# Mutations at the interface of a nanobody and a DUF2007 domain

A methionine, projecting its flexible, nonpolar side chain from a helix beside a strand, marked the site on the target, a DUF2007 domain-containing protein from Sphingobacterium. The binder was a nanobody. Nothing was measured in a laboratory: structures and outcomes alike were computed.

Target sequence: MEKGWVKVATYTNELTSEMMKLLLEEQGIPAVLLNKQDSSLKFGRIELFVPEEDVVTAMNYINAENSDQIDED

Starting nanobody: QLQLVESGGGLVQPGGSLRLSCEASGFPPDEFDDAWYRQAPGKQRELVAFIIYKTLLLYADSVKGRFTISRDNAKNTVYLQMNSLRPEDTAIYYCAKINLDAPVGGMKYWGKGTPVTVSS

Backbone model:
Amino acid sequence: MEKGWVKVATYTNELTSEMMKLLLEEQGIPAVLLNKQDSSLKFGRIELFVPEEDVVTAMNYINAENSDQIDED
Amino acid sequence: QLQLVESGGGLVQPGGSLRLSCEASGFPPDEFDDAWYRQAPGKQRELVAFIIYKTLLLYADSVKGRFTISRDNAKNTVYLQMNSLRPEDTAIYYCAKINLDAPVGGMKYWGKGTPVTVSS
């Protein structure tokens, strides 16, 4: 069985990414942040991963937290 | 012109089946993953089925074994086959295009939705 970690979101703001990780952990979802430093000549890129079995649930929490940005753009 | 057009919704009895379709136009290939969401009255929109990395199929626990997401690349169309429907599946169903490499909330597109009612 592969490791089963799946990217569910990308952030450019460290505080936002850490808040989402804590929210997921509060719900019993393991979460890992990976900071991609090879784009460090500009702002950083932070990727959020969860176990495959938790992707759908995590995506729902992420979507609910960002509901103010739902638009047709 | 980015467009997502859902079809296939309707009224169906418990235990019945429906197949939803979502035709997409204007989306660059390989930049978006495909998903189906649903929203019941008074509830938050929830992810139901997801094709991620073009090959990994994921489902909400409430629909596993009953719903199947698939894609026809030649028609640029995503399907949701819904079997063994229950009254709690009643909702407006939306197809979505998601770019997980964009900051959260920046690159998610929705169709207008197709209503599904499961009722005797």

Residues are numbered sequentially along each chain, not by an antibody convention. Initially that methionine, target Met59, touched binder Leu47 in the framework, Phe50 in CDR2 and Ile98 in CDR3. CDR2 also met target Glu52 and Val55, while CDR3 ran beside the target strand bearing Lys7, Val8 and Thr10. Each design was made from, and compared with, the best so far, called the reference.

Design 1. L58D replaced binder Leu58, which rested against target Glu52 and Val55. The predicted verdict was reduced binding, and the mutation was dropped. No reliable pose emerged, but aspartate probably removed nonpolar contact while bringing a negative charge near Glu52.

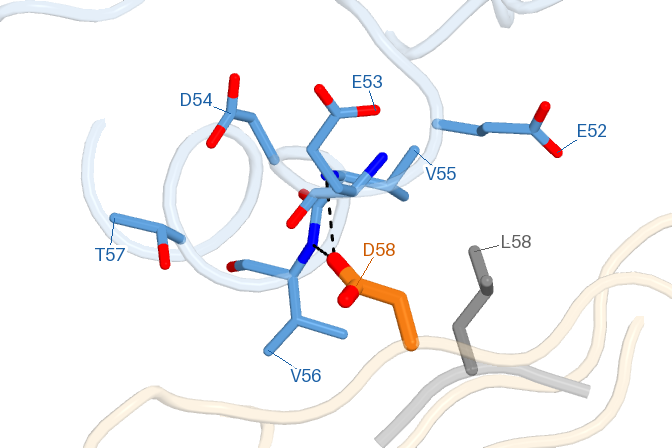
L58D near target Glu52, Val55 and Val56, with the old side chain gray, the new one orange and target residues blue. These views use one predicted model apiece and draw its polar contacts as dashes; the description keeps to bonds found in a majority of the models.

Design 2. V104A shortened binder Val104 in CDR3, whose backbone hydrogen-bonded to that of target Thr10. The binder bearing it was predicted to engage the target about as tightly as the reference, which was retained. The bond persisted, as suited an interaction made without the side chain.

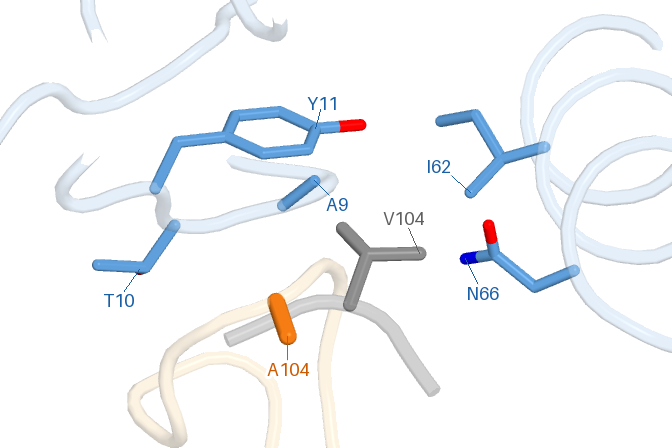
V104A beside target Ala9, Thr10 and Tyr11.

Design 3. F50E/G106N changed binder Phe50, which lay against target Val55 and Met59, and CDR3 Gly106, which had no stable partner. The variant brought a predicted loss of affinity and was discarded. It could not be placed with confidence. A carboxylate facing two nonpolar residues was a plausible cause, although neither mutation was tested alone.

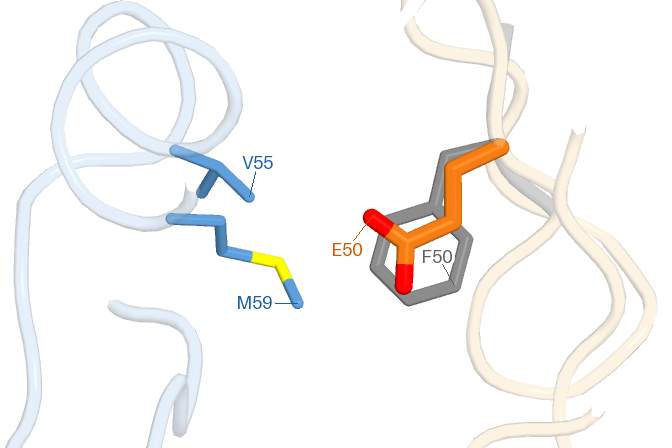
F50E with target Val55 and Met59.

Design 4. K108I replaced binder Lys108 in CDR3, which hydrogen-bonded to target Asn63. In the prediction the mutant looked like an improvement, and it became the reference. Ile108 packed against Asn63, and binder Pro103 and Gly105 gained backbone hydrogen bonds to target Thr12 and Asn66, respectively. Trading a flexible, charged side chain for a compact one may have helped the whole loop settle.

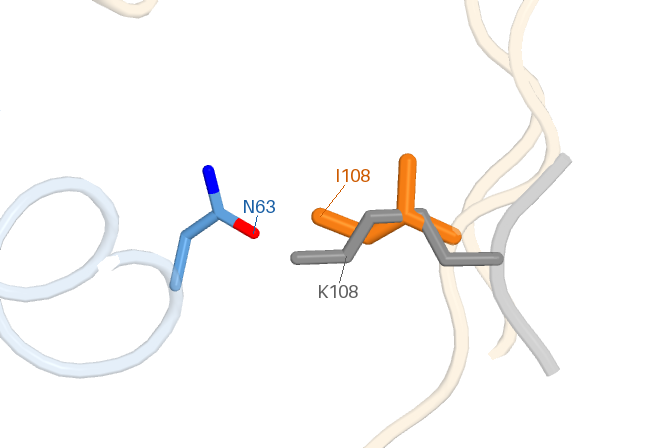
K108I beside target Asn63.

Design 5. Y53H/L58F altered two CDR2 residues: Tyr53, which touched target Val6 and bonded to the Lys7 backbone, and Leu58, next to target Glu52 and Val55. The model suggested that affinity stayed about where it was, so the reference stood. Phe58 kept both neighbours and added Val6, whereas His53 made no lasting contact and binder Leu56 left Glu52. Gains and losses may have cancelled.

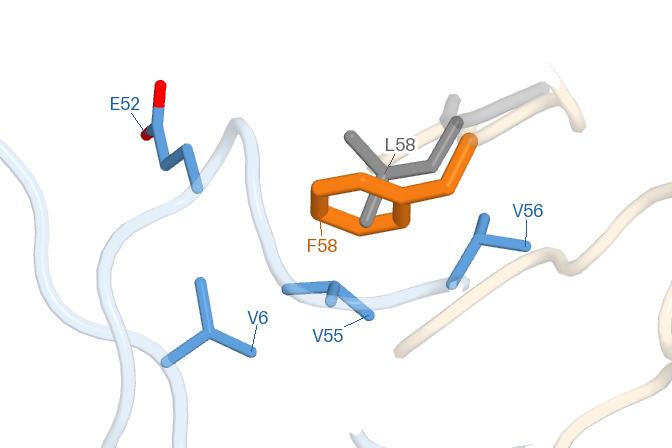
L58F among target Val6, Glu52, Val55 and Val56.

Design 6. A102E/I108D put acids in place of binder Ala102, which grazed target Thr10, and Ile108, which leaned on target Asn63. Compared with the reference, the pair was predicted to reduce affinity, and it was rejected. Glu102 remained marginal and Asp108 lost Asn63. New contacts appeared at binder Tyr37 and Val104, but Tyr53 lost its hydrogen bond, and Leu100 lost its Met59 contact and one bond to Thr10. The added charges may have displaced CDR3.

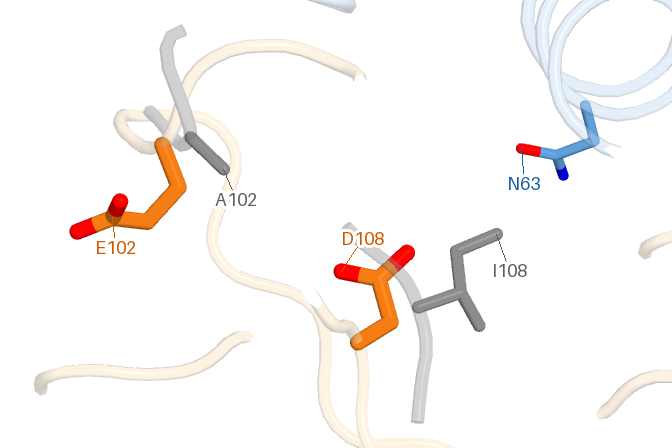
A102E/I108D with target Asn63.

Design 7. F50N/L56I exchanged binder Phe50, over target Val55 and Met59, and CDR2 Leu56, against target Glu52. The computed verdict was greatly reduced binding, and neither mutation was kept. Both new side chains only skimmed those partners. Binder Asp101 gained packing against target Arg45, but Leu100 lost Met59 and Val104 lost its Thr10 bond. A small amide probably could not replace the ring's nonpolar surface, though Ile56 may have contributed.

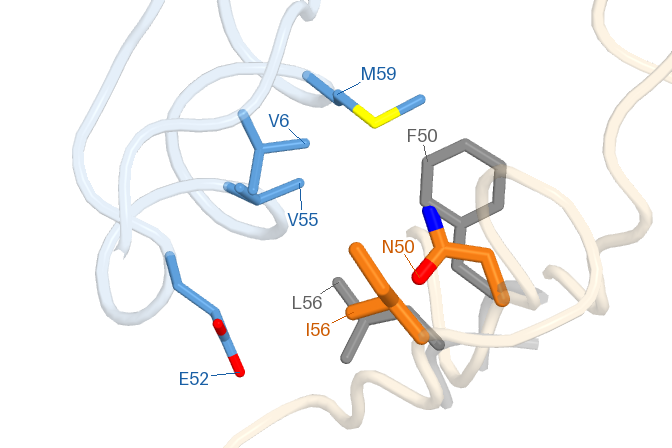
F50N/L56I near target Glu52, Val55 and Met59.

Design 8. L100D replaced binder Leu100 in CDR3, whose side chain spanned target Val8 and Met59 while its backbone bonded to Thr10. This binder was expected to engage the target far less tightly than the reference and was set aside. No dependable pose was found. The likely cost was stripping water from a charge in the nonpolar space between strand and helix.

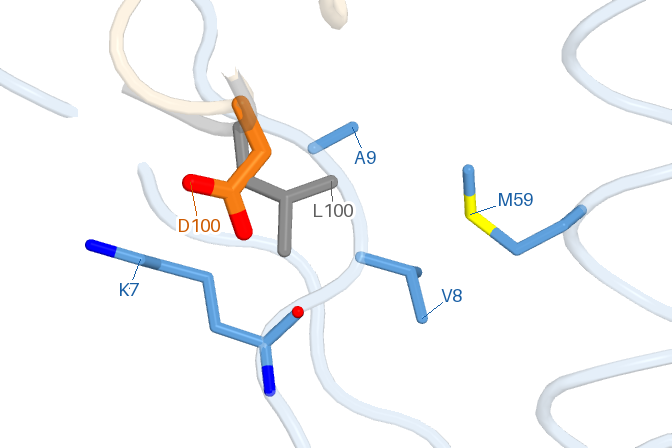
L100D with target Val8, Ala9 and Met59.

Design 9. V104Y enlarged binder Val104, the backbone partner of target Thr10. The variant was predicted to be roughly at parity, leaving the reference unchanged. Tyr104 only brushed target Thr10, Tyr11, Thr12 and Asn66, without the backbone bond, and binder Pro103 no longer packed against Thr12. With alanine also tolerated, side-chain size seemed to matter little here.

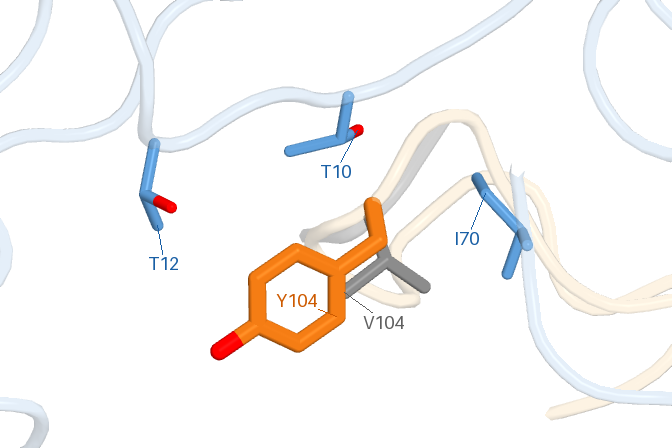
V104Y near target Thr10, Thr12 and Ile70.

Design 10. L56K introduced a positive charge at binder Leu56, which lay against target Glu52. The modelled mutant looked neither better nor worse and was not adopted. Lys56 preserved the packing and added a salt bridge to Glu52. Such an ion pair may merely repay the cost of taking both charges partly out of water.

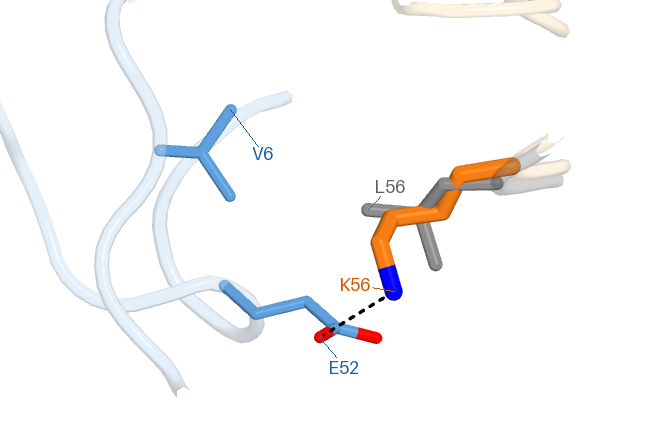
L56K beside target Val6 and Glu52.

Design 11. F50M/D101V changed binder Phe50, on target Val55 and Met59, and CDR3 Asp101, which formed salt bridges with target Lys7 and Arg45 despite nearby Glu47. The model suggested far lower affinity, and the reference held. No trustworthy pose resulted. Valine could form neither salt bridge, and methionine lacked the rigid ring, so either or both could have been responsible.

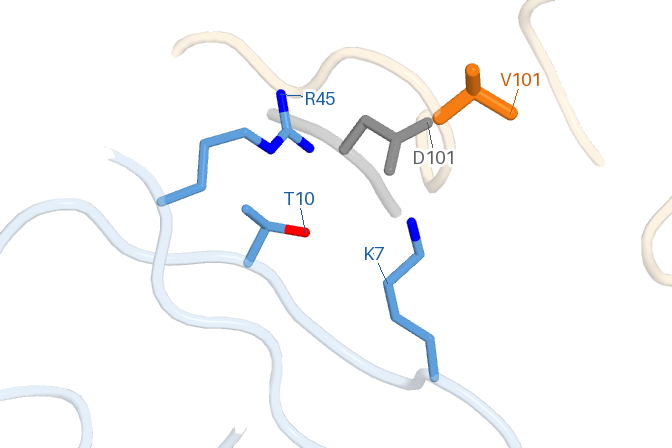
D101V, laid onto the earlier design's pose, with target Lys7, Thr10 and Arg45.

Design 12. G106P/M107Y altered binder Gly106, which lightly touched target Thr10 and Asn66, and Met107, which had no consistent contact. Compared with the reference, the pair was predicted to enhance affinity, and both mutations were carried forward. Pro106 nestled against target Ala9, Met59 and Ile62, while Tyr107 found no steady partner. Binder Phe50, Pro103 and Val104 gave up interactions with Met59, Thr12 and Thr10, respectively. Proline may have filled a nonpolar hollow and stiffened the loop, but its effect was not separated from that of tyrosine.

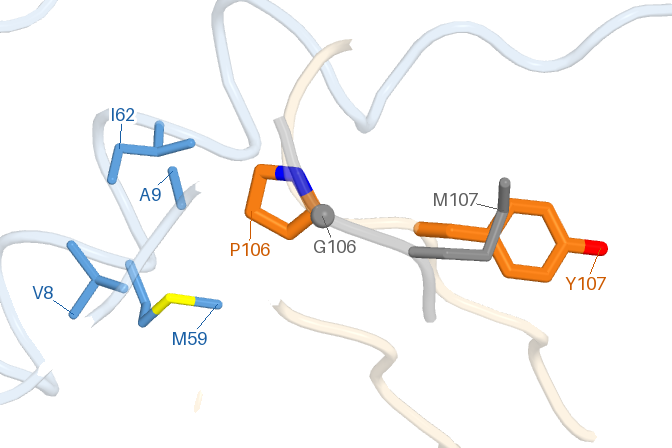
G106P/M107Y with target Ala9, Met59 and Ile62.

Design 13. L56F/A102L enlarged binder Leu56, against target Glu52, and Ala102, at the fringe of target Thr10. The predicted verdict was reduced binding, and the pair was dropped. Both positions kept their contacts, and CDR3 even gained interactions with target Thr10, Thr12 and Arg45. The contacts did not explain the decline.

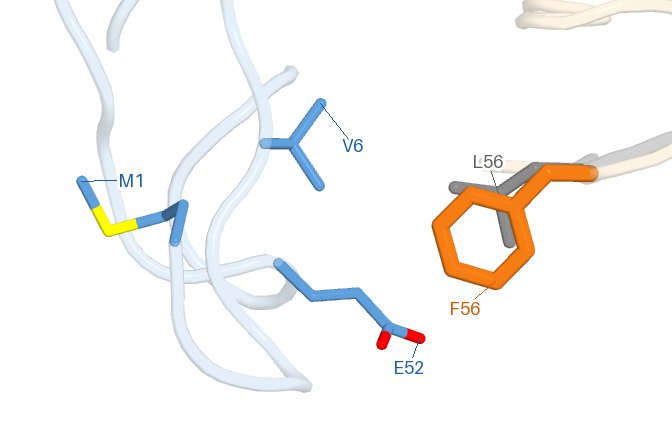
L56F near target Met1, Val6 and Glu52.

Design 14. Y53R/V104Y replaced binder Tyr53, which met target Val6 and the Lys7 backbone, and Val104, by now only grazing target Thr10 and Tyr11. The resulting binder was predicted to engage the target more tightly and became the reference. Arg53 had no persistent partner and Tyr104 stayed peripheral, but binder Phe50 regained Met59 and Leu56 reached Val6. The benefit seemed indirect, perhaps a reseating of CDR2. V104Y had been neutral in an earlier background, which hinted at a role for Arg53 without establishing one.

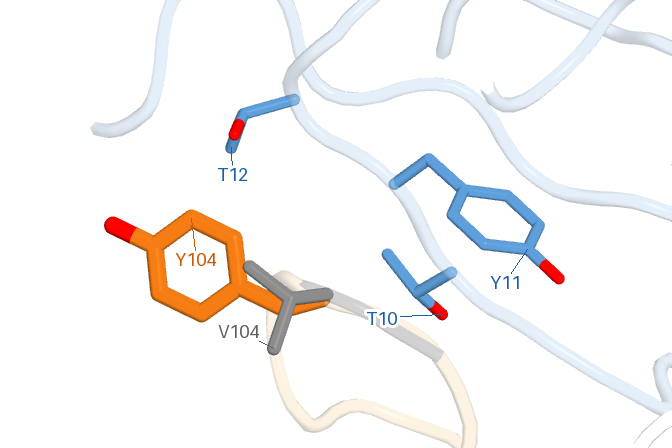
V104Y beside target Thr10, Tyr11 and Thr12.

Design 15. P103Q/I108Y changed binder Pro103, backbone-bonded to target Thr12, and Ile108, now scarcely touching target Asn63. The variant showed a predicted loss of affinity and was not retained. Gln103 kept the bond and packed against Thr12, and Tyr108 rested on Asn63, but binder Pro106 lost Met59. Contact at the rim may have come at the expense of the centre.

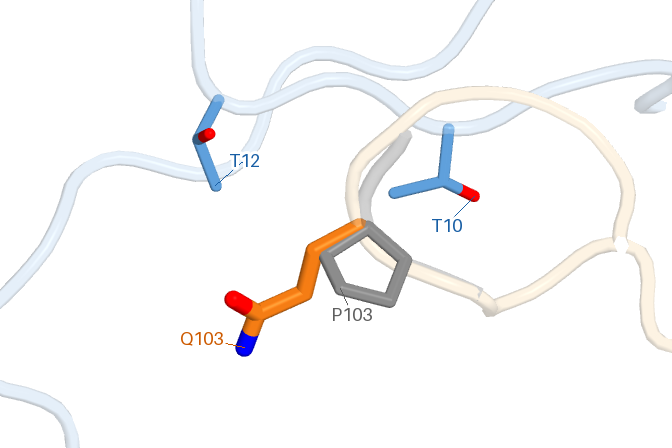
P103Q with target Thr10 and Thr12.

Design 16. D101Y/G105F placed aromatic rings at binder Asp101, the partner of target Lys7 and Arg45, and Gly105, now backbone-bonded to target Thr10. In the prediction the mutant looked like a large step backward, and it was discarded. Its pose was uncertain. Lost salt bridges and crowding where glycine had lain close to the strand were both plausible causes.

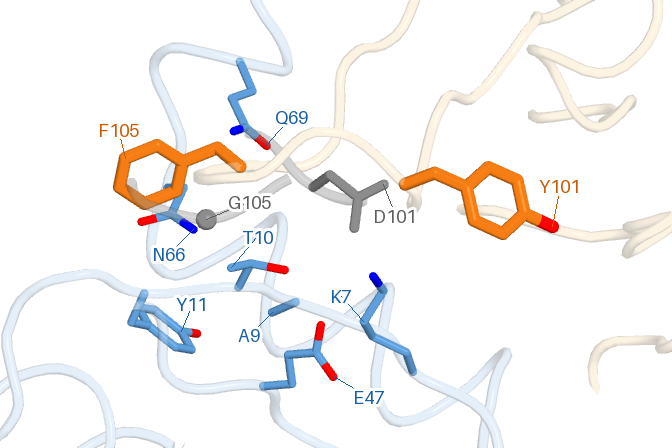
D101Y/G105F near target Lys7, Thr10, Glu47 and Asn66.

The best overall was design 14, which carried Y53R/V104Y/G106P/M107Y/K108I. It was predicted to bind far better than the starting nanobody, with a confidently modelled interface.

Final sequence: QLQLVESGGGLVQPGGSLRLSCEASGFPPDEFDDAWYRQAPGKQRELVAFIIRKTLLLYADSVKGRFTISRDNAKNTVYLQMNSLRPEDTAIYYCAKINLDAPYGPYIYWGKGTPVTVSS

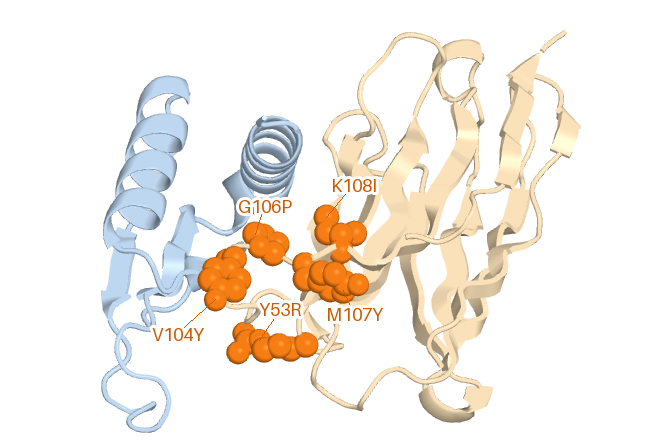
The final complex, with the target pale blue, the binder pale orange and side chains that differ from the start as orange spheres.

For this target, the predictions favored a nonpolar collar around Met59, supplied by binder Leu47, Phe50, Ile98, Leu100 and Pro106, with a hydrophobic residue at binder position 58 covering target Val55. Along the strand, they favored backbone bonds from binder Leu100, Gly105 and Pro103 to target Thr10 and Thr12. An acid at binder position 101, facing target Lys7 and Arg45, also seemed preferred, although it and Phe50 were only ever changed in pairs with other mutations. Isoleucine outperformed lysine at binder position 108, while position 104 tolerated small or large residues and position 56 accepted lysine. The predictions disfavored acids at binder positions 58 and 100 and, less certainly, acids at 108, loss of the Phe50 ring and bulk at Gly105. Extra contacts at the rim did not reliably help.